# Fitting a nanobody to an archaeal Lrp/AsnC regulator

The surface this nanobody covered ran along an arginine-rich helix, across a short loop, and on to a strand and another helix, mixing long charged side chains with hydrophobic ones. It belongs to an archaeal transcriptional regulator of the Lrp/AsnC family.

Target sequence: MDERDWKIIELLNRNARISNIEIAKNLGISEGTVRHRIQKMLNDGVIRNFTVSLGSGALTSIILVKVRTEDSSKVLLELRRRFDEIYELSGSYDFSVRIIAQKLDQVNKAADAIRSISGVKETDTLIRLV

Starting nanobody: QVQLVESGGGLVQAGGSLRLSCAASGFTFSRRPMWWYRQAPGKEREWVAAISPSGRDTWYADSVKGRFTISRDNAKNTVYLQMNSLKPEDTAVYYCNVVVPINTYDHEEYWGQGTQVTVSA

A model of the two together, with the target as the first chain:
Amino acid sequence: MDERDWKIIELLNRNARISNIEIAKNLGISEGTVRHRIQKMLNDGVIRNFTVSLGSGALTSIILVKVRTEDSSKVLLELRRRFDEIYELSGSYDFSVRIIAQKLDQVNKAADAIRSISGVKETDTLIRLV
Amino acid sequence: QVQLVESGGGLVQAGGSLRLSCAASGFTFSRRPMWWYRQAPGKEREWVAAISPSGRDTWYADSVKGRFTISRDNAKNTVYLQMNSLKPEDTAVYYCNVVVPINTYDHEEYWGQGTQVTVSA
């Protein structure tokens, strides 16, 4: 990761729909170089995905996950297999999974799937209010 | 659409080696962990190995540890299984596997057609 890669990330973080040409103009490099660097960051896992930031009216949930210590890497693999937005946490919970859904039963199904993973001790489903 | 195409299988004598490949398309390959499974005739499909999206972390079933190595090339959208010190018990159809989230709460599992590995005594 060099300074140009970080500048590309900053532009995409502000607007993931920014064109490679516009990034190239901003950084003073070729569009081909921007495209190649973005593809490399995707291949290396530096960029995981492109997503949206939703306003306060959307049904958004964070499912906190506590696991047995010896199962942590196995549970993380199973979570990444099924979900995109997973964070490893410091504190009383080990992981979080972010869900965007249309209905609460979809969040409940996701929570049930997480609880069914061997090594998961408990979950706490937090629903965004605003 | 998601496609997984395995290759590299064949007939090999015990103690020999084979390298399987799985070419992937139709999803963001570098974002997905990848699995190898195998199925011997008349048996249930069993897990063999897994690899993280970056390729940094790998996991193996006890039956293949130390003999098999999983790797990936994210620039070529390909996952590999290097199989050394092959035994007749390794005879099976080998499948690569991926799970792809459809949305934030649901996902779909995909399998290749498989490649036959036959290990003769």
């Amino acid at each position: 990761m060099d300074e140009r890669d970080w500048k590309i990330i900053e532009l995409l973080n502000r607007n993931a729909r920014i064109s490679n040409i516009e990034i190239a103009k901003n950084l003073g490099i070729s569009e081909g170089t921007v495209r190649h660097r973005i593809q490399k960051m995707l291949n290396d896992g530096v960029i995981r995905n492109f997503t949206v930031s939703l306003g306060s009216g959307a049904l958004t949930s964070i499912i906190l996950v506590k696991v047995r210590t010896e199962d942590s890497s196995k549970v993380l693999l199973e979570l990444r297999r099924r979900f995109d937005e997973i964070y490893e946490l410091s504190g009383s919970y080990d992981f979080s999974v972010r869900i965007i859904a249309q209905k609460l039963d979809q969040v409940n199904k996701a929570a049930d799937a997480i609880r069914s993973i061997s090594g998961v001790k408990e979950t706490d489903t937090l629903i965004r209010l605003v | 659409q998601v496609q997984l195409v395995e290759s590299g299988g064949g007939l090999v004598q015990a103690g020999g080696s084979l390298r399987l490949s799985c070419a992937a398309s139709g999803f963001t390959f570098s974002r997905r962990p990848m699995w190898w499974y195998r199925q011997a005739p008349g048996k249930e499909r069993e897990w063999v190995a897994a690899i993280s999206p970056s390729g940094r972390d790998t996991w193996y079933a006890d039956s293949v540890k130390g003999r098999f190595t999983i790797s990936r090339d994210n620039a070529k959208n390909t996952v590999y299984l290097q199989m050394n010190s092959l035994k007749p018990e390794d005879t099976a159809v080998y499948y690569c596997n991926v799970v792809v989230p459809i949305n934030t709460y649901d996902h779909e599992e995909y399998w290749g057609q498989g490649t036959q590995v036959t290990v003769s005594a």

All structures and outcomes here were computed, and none was checked by experiment. A script chose the swaps, and each variant was compared with the reference, the best design up to that point. Residues are numbered sequentially along each chain, without an antibody numbering scheme, and swaps always refer to the nanobody.

## P33F

P33F, in CDR1, increased predicted affinity. The proline had rested against the target's L77 and R80, and phenylalanine kept both while also reaching R81. An aromatic ring can lie along an arginine's hydrocarbon stem or face its charged tip, which may explain why the gain outweighed lost contacts with the target's R48, F83 and R80 backbone. This variant became the reference.

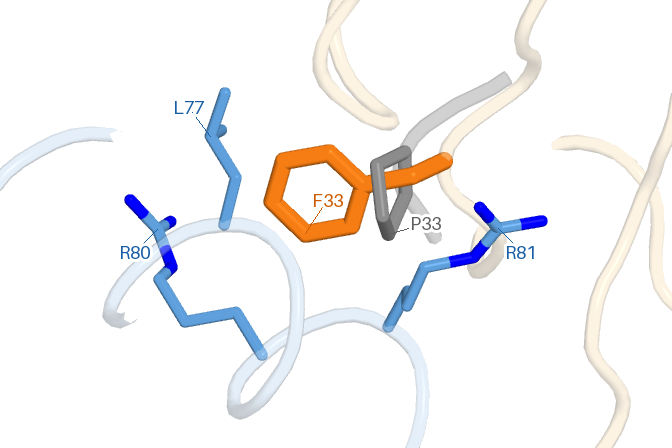
P33F beside target L77, R80 and R81, with the old side chain gray, the new one orange and target residues blue. Only one of the repeated predictions is pictured each time, with dashes for its possible hydrogen bonds; a bond that most other predictions lack is treated as absent in the text.

## H107Y+E109Y

The CDR3 pair H107Y+E109Y was predicted to diminish binding sharply. The binder's H107 had hydrogen-bonded to the target's R82, and its E109 had formed a salt bridge with R81. The variant could not be placed reliably, so its contacts were unknown. Losing a negative charge beside these arginines was a plausible cost, though either swap could have been responsible.

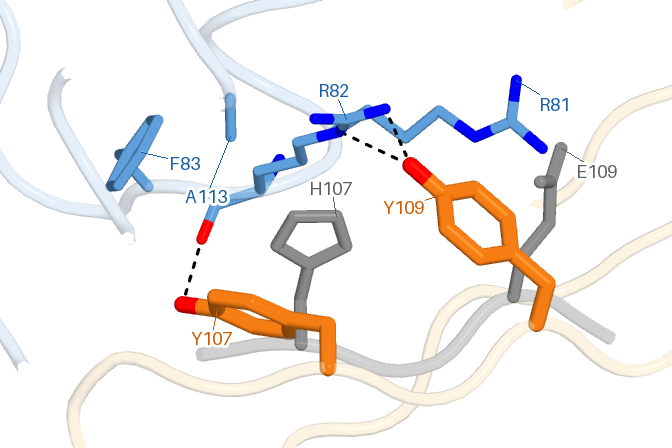
H107Y+E109Y with target R81, R82, F83 and A113.

## N97T+Y105F

Predicted affinity fell steeply with N97T+Y105F, also in CDR3. The binder's N97 had made a hydrogen bond to the target's R81, and Y105 one to Q106. Threonine is shorter than asparagine and phenylalanine lacks tyrosine's hydroxyl, so both bonds may have been at risk, but no trustworthy model of the complex emerged to show it.

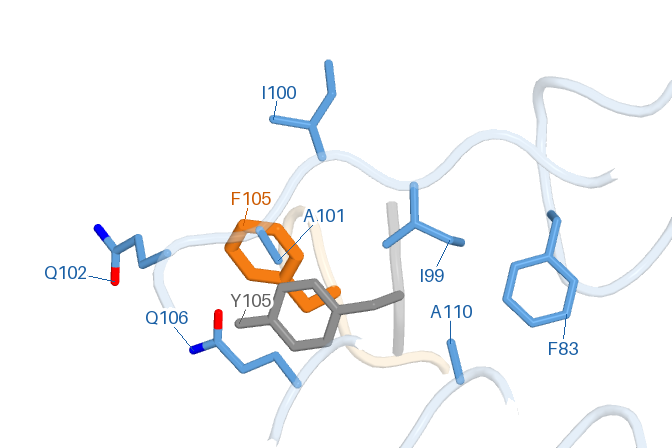
Y105F, laid onto the earlier design's pose, near target F83, I99, I100 and Q106.

## T104P+H107F

T104P+H107F was predicted to boost binding, and the nanobody shifted on the target. The binder's T104 had hydrogen-bonded to the backbone of target I100, whereas proline leaned against Q106. At 107, phenylalanine gave up histidine's hydrogen bond to the target's R82 but lay against R82, F83 and A113, a largely nonpolar setting that would suit its ring.

The binder's Y105 traded its hydrogen bond with Q106 for one with the I100 backbone and gained contact with F83. Framework W47 met the target's L77 as F33 left it. Neither swap could be credited alone, and both went into the new reference.

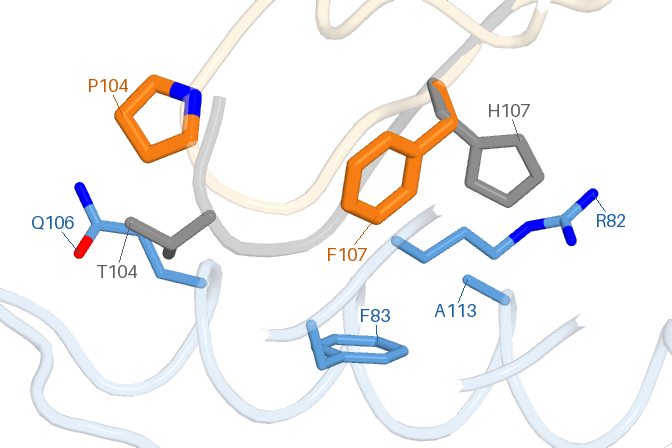
T104P+H107F with target R82, F83, Q106 and A113, the old binder laid onto the new pose.

## V98Y+Y105H

With V98Y+Y105H, predicted affinity decreased greatly. The binder's V98 had only grazed the target's R81, while Y105 had sat among F83, I99, Q106 and A110 and bonded to the I100 backbone. Histidine might have filled that space poorly, or the bulky tyrosine at 98 might have disturbed CDR3. The placement was too uncertain to tell.

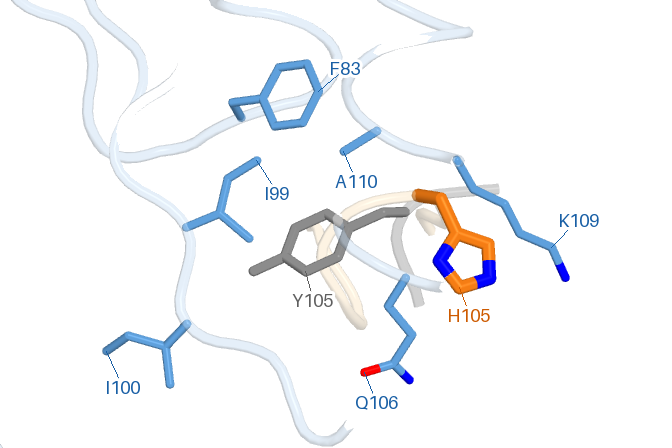
Y105H among target F83, I99, I100, Q106 and A110.

## W35Q+F107S

W35Q+F107S brought a large drop in predicted affinity and left no dependable binding geometry. The binder's W35, in CDR1, had covered the target's L77, E78 and R81, and F107 had covered R82, F83 and A113. Both rings gave way to smaller polar groups, which probably sacrificed much of the nonpolar contact surface.

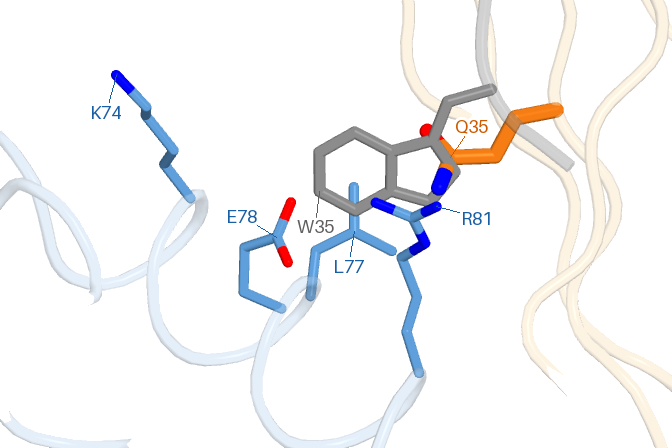
W35Q beside target L77, E78 and R81.

## P104I+Y105N

P104I+Y105N left predicted affinity about the same. Isoleucine kept proline's contact with the target's Q106 and added Q102. Asparagine lost tyrosine's contact with F83, yet still touched I99 and A110 and hydrogen-bonded to the backbone at I100 and Q106. The new contacts may have offset the missing ring, so an aromatic at 105 was not indispensable in this pairing. The reference stayed as it was.

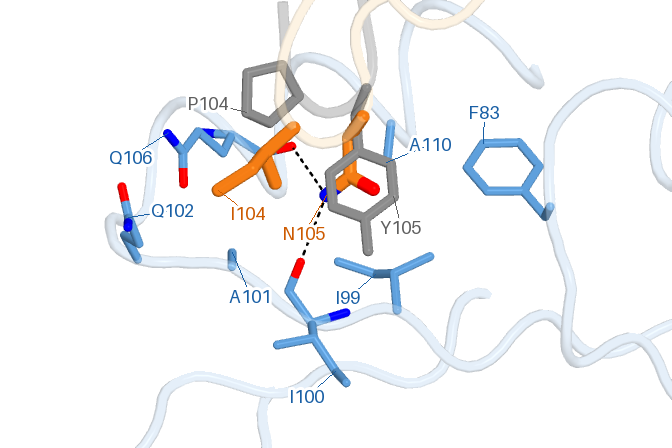
P104I+Y105N near target F83, I99, I100, Q102, Q106 and A110.

## F33I+D57T

F33I+D57T was predicted to weaken binding severely. The binder's F33 had lain against the target's R80 and R81, with D57 of CDR2 just within reach of R80. The swaps removed a flat ring and a negative charge, both natural partners for arginine. With no credible docking arrangement for the variant, their separate costs remained unclear.

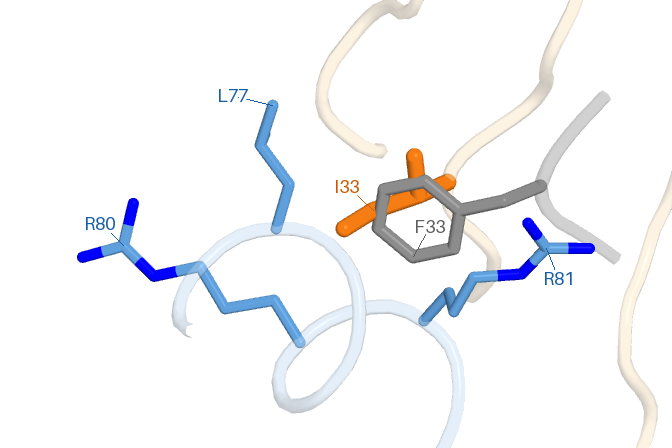
F33I next to target L77, R80 and R81.

## Y105W+F107H

Predicted affinity decreased with Y105W+F107H. Tryptophan touched the target's A101, Q102 and Q106, losing tyrosine's contacts with F83, I99 and A110 and its bond to the I100 backbone. The larger ring may not have fitted the same space. Histidine at 107 stayed against R82 and F83 and bonded to the R82 backbone, but no longer reached A113. The binder's P104 also lost touch with Q106.

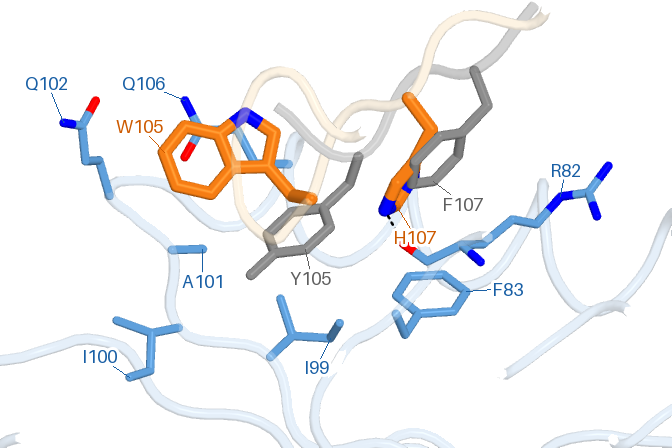
Y105W+F107H with target R82, F83, I99, I100, A101, Q102 and Q106.

## R56S+N103R

R56S+N103R raised predicted affinity. In CDR2, R56 had touched the target's D44 and hydrogen-bonded to the N43 backbone, while serine merely brushed N43. In CDR3, N103 had made no consistent contact, and its replacement arginine sat near the target's K109, another positive charge. These contacts did not explain the improvement. Both swaps were carried forward as the reference.

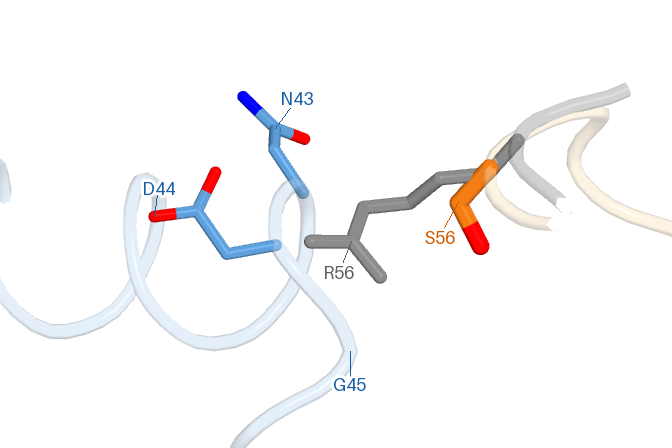
R56S near target N43, D44 and G45.

## V99I

V99I made essentially no difference to predicted binding. Like valine, this CDR3 isoleucine rested against the target's R81 and R82, so its extra carbon found no new partner. The binder's R103 moved away from the target's K109 without evident benefit, and the reference kept valine.

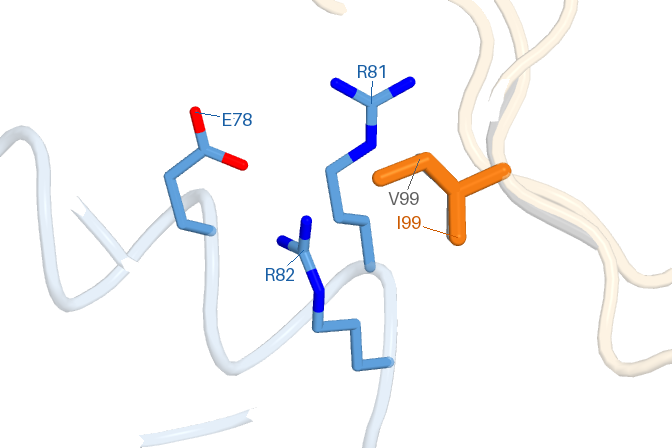
V99I beside target E78, R81 and R82.

## R32I+V99A

R32I+V99A was predicted to diminish binding. The binder's R32, in CDR1, had hydrogen-bonded to the backbone of target R81, and isoleucine found no lasting contact. Alanine at 99 still touched R81 but fell short of R82, and the binder's F107 lost the target's F83. The binder's E109 gained a salt bridge with R82 while coming close to the like-charged E78. The lost contacts apparently outweighed that new bridge.

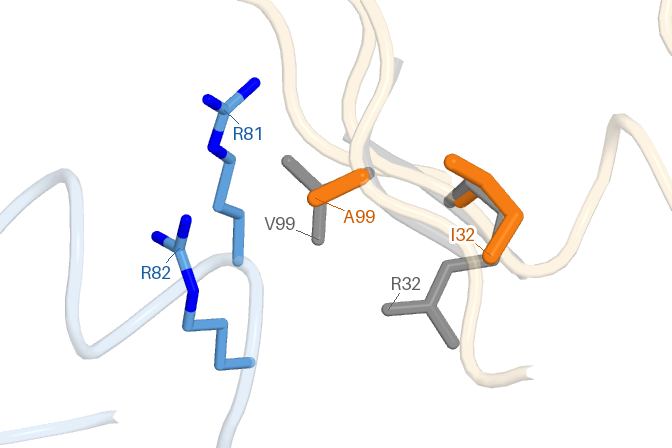
R32I+V99A with target R81 and R82.

## F33M+Y105W

A large decrease in predicted affinity followed F33M+Y105W. Methionine retained phenylalanine's contacts with the target's R80 and R81. Tryptophan kept Q106, K109 and A110 but lost F83, I99 and I100, including the backbone hydrogen bond. Elsewhere, the binder's R32 lost its bond to R81 and V99 slipped off R82, while S54 gained a bond to the target's N43 backbone. Tryptophan had again missed the strand, making it a suspect, though methionine could have contributed.

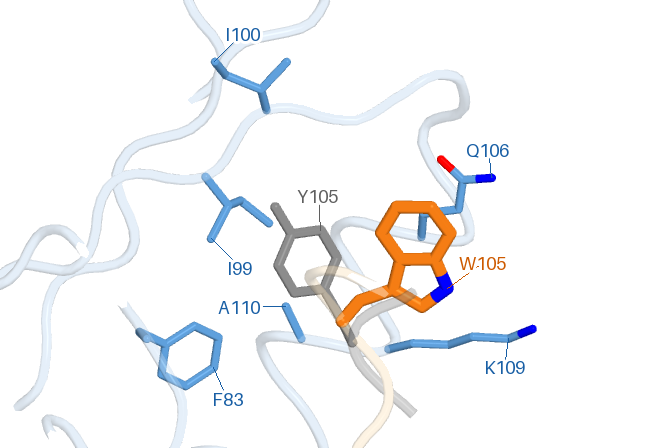
Y105W among target F83, I99, I100, Q106, K109 and A110.

## P104R+D106G

P104R+D106G was predicted to cost a great deal of affinity, and the nanobody's position became uncertain. The binder's P104 had touched the target's Q106, and its D106 had touched K109. Together the swaps made CDR3 more positive near that lysine and probably more flexible, either of which might have unsettled the loop.

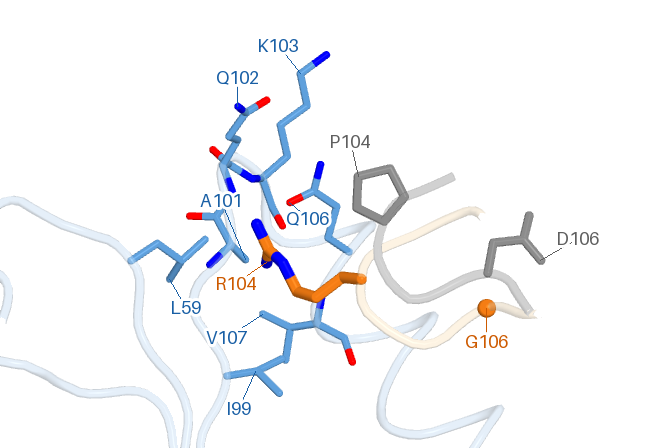
P104R+D106G, laid onto the earlier design's pose, near target Q102, K103 and Q106.

## N97F+D106S

For N97F+D106S, predicted affinity dropped markedly, with no reliable complex to inspect. Phenylalanine could not reproduce the hydrogen bond from the binder's N97 to the target's R81, and serine removed the acidic group next to K109. Positions 97 and 106 had each fared badly before, but always alongside another swap, so neither was isolated as the cause.

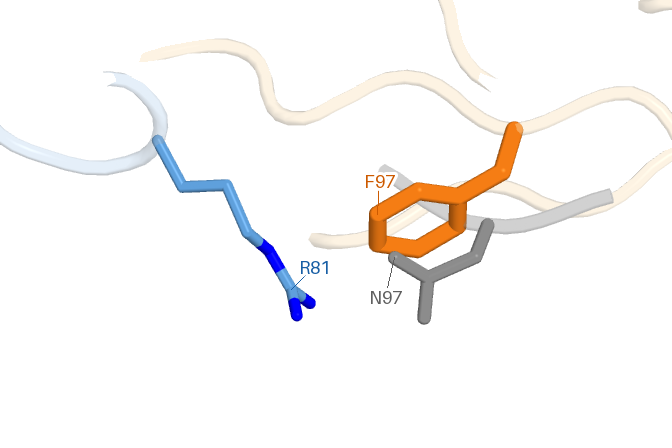
N97F beside target R81.

## F33Y

Predicted affinity held roughly steady with F33Y. Tyrosine lay against the target's R80 and R81 as phenylalanine had, although the binder's W59 lost contact with R80. The shared ring seemed to be what counted, with the hydroxyl adding no clear advantage. The reference kept phenylalanine.

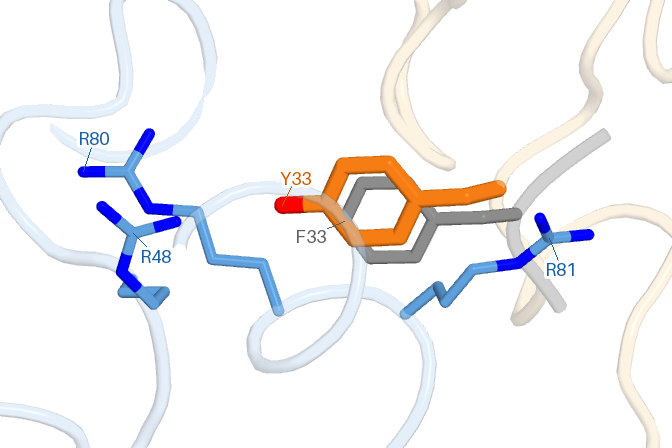
F33Y with target R48, R80 and R81.

## P33F+R56S+N103R+T104P+H107F

The best design overall combined these swaps. Its predicted binding was far better than that of the starting nanobody, and its interface was modelled with confidence.

Final nanobody: QVQLVESGGGLVQAGGSLRLSCAASGFTFSRRFMWWYRQAPGKEREWVAAISPSGSDTWYADSVKGRFTISRDNAKNTVYLQMNSLKPEDTAVYYCNVVVPIRPYDFEEYWGQGTQVTVSA

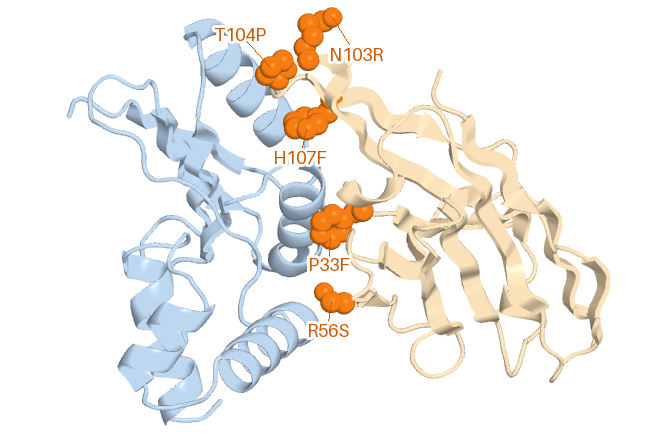
The whole final complex, with the target pale blue, the nanobody pale orange and the side chains that differ from the start as orange spheres.

## What this target wants from a binder

The predictions favored aromatic cover over the target's helix from L77 to R82. Phenylalanine or tyrosine at binder position 33, against R80 and R81, had the clearest support, since both were tried alone. W35, W47 and W59 gathered around the target's L77, and valine or isoleucine at 99 suited R81 and R82. Polar partners completed this patch: the binder's D57 and E109 formed salt bridges with R80 and R81 respectively, N97 hydrogen-bonded to R81, and R32 to its backbone.

Further along, the predictions favored phenylalanine at binder position 107, against the target's R82, F83 and A113. Position 105 did best with a side chain that reached I99 and A110 and bonded to the I100 backbone, as tyrosine did, or asparagine when paired with I104. Proline or that isoleucine at 104 covered the target's Q106, and the binder's D106 lay against K109.

The changes to avoid, on these predictions, were tryptophan at 105, loss of the rings at 33, 35 or 107, and removal of the polar partners at 32, 57, 97, 106 or 109. All of those warnings came from paired swaps, so they are firmer for the combinations than for any single residue.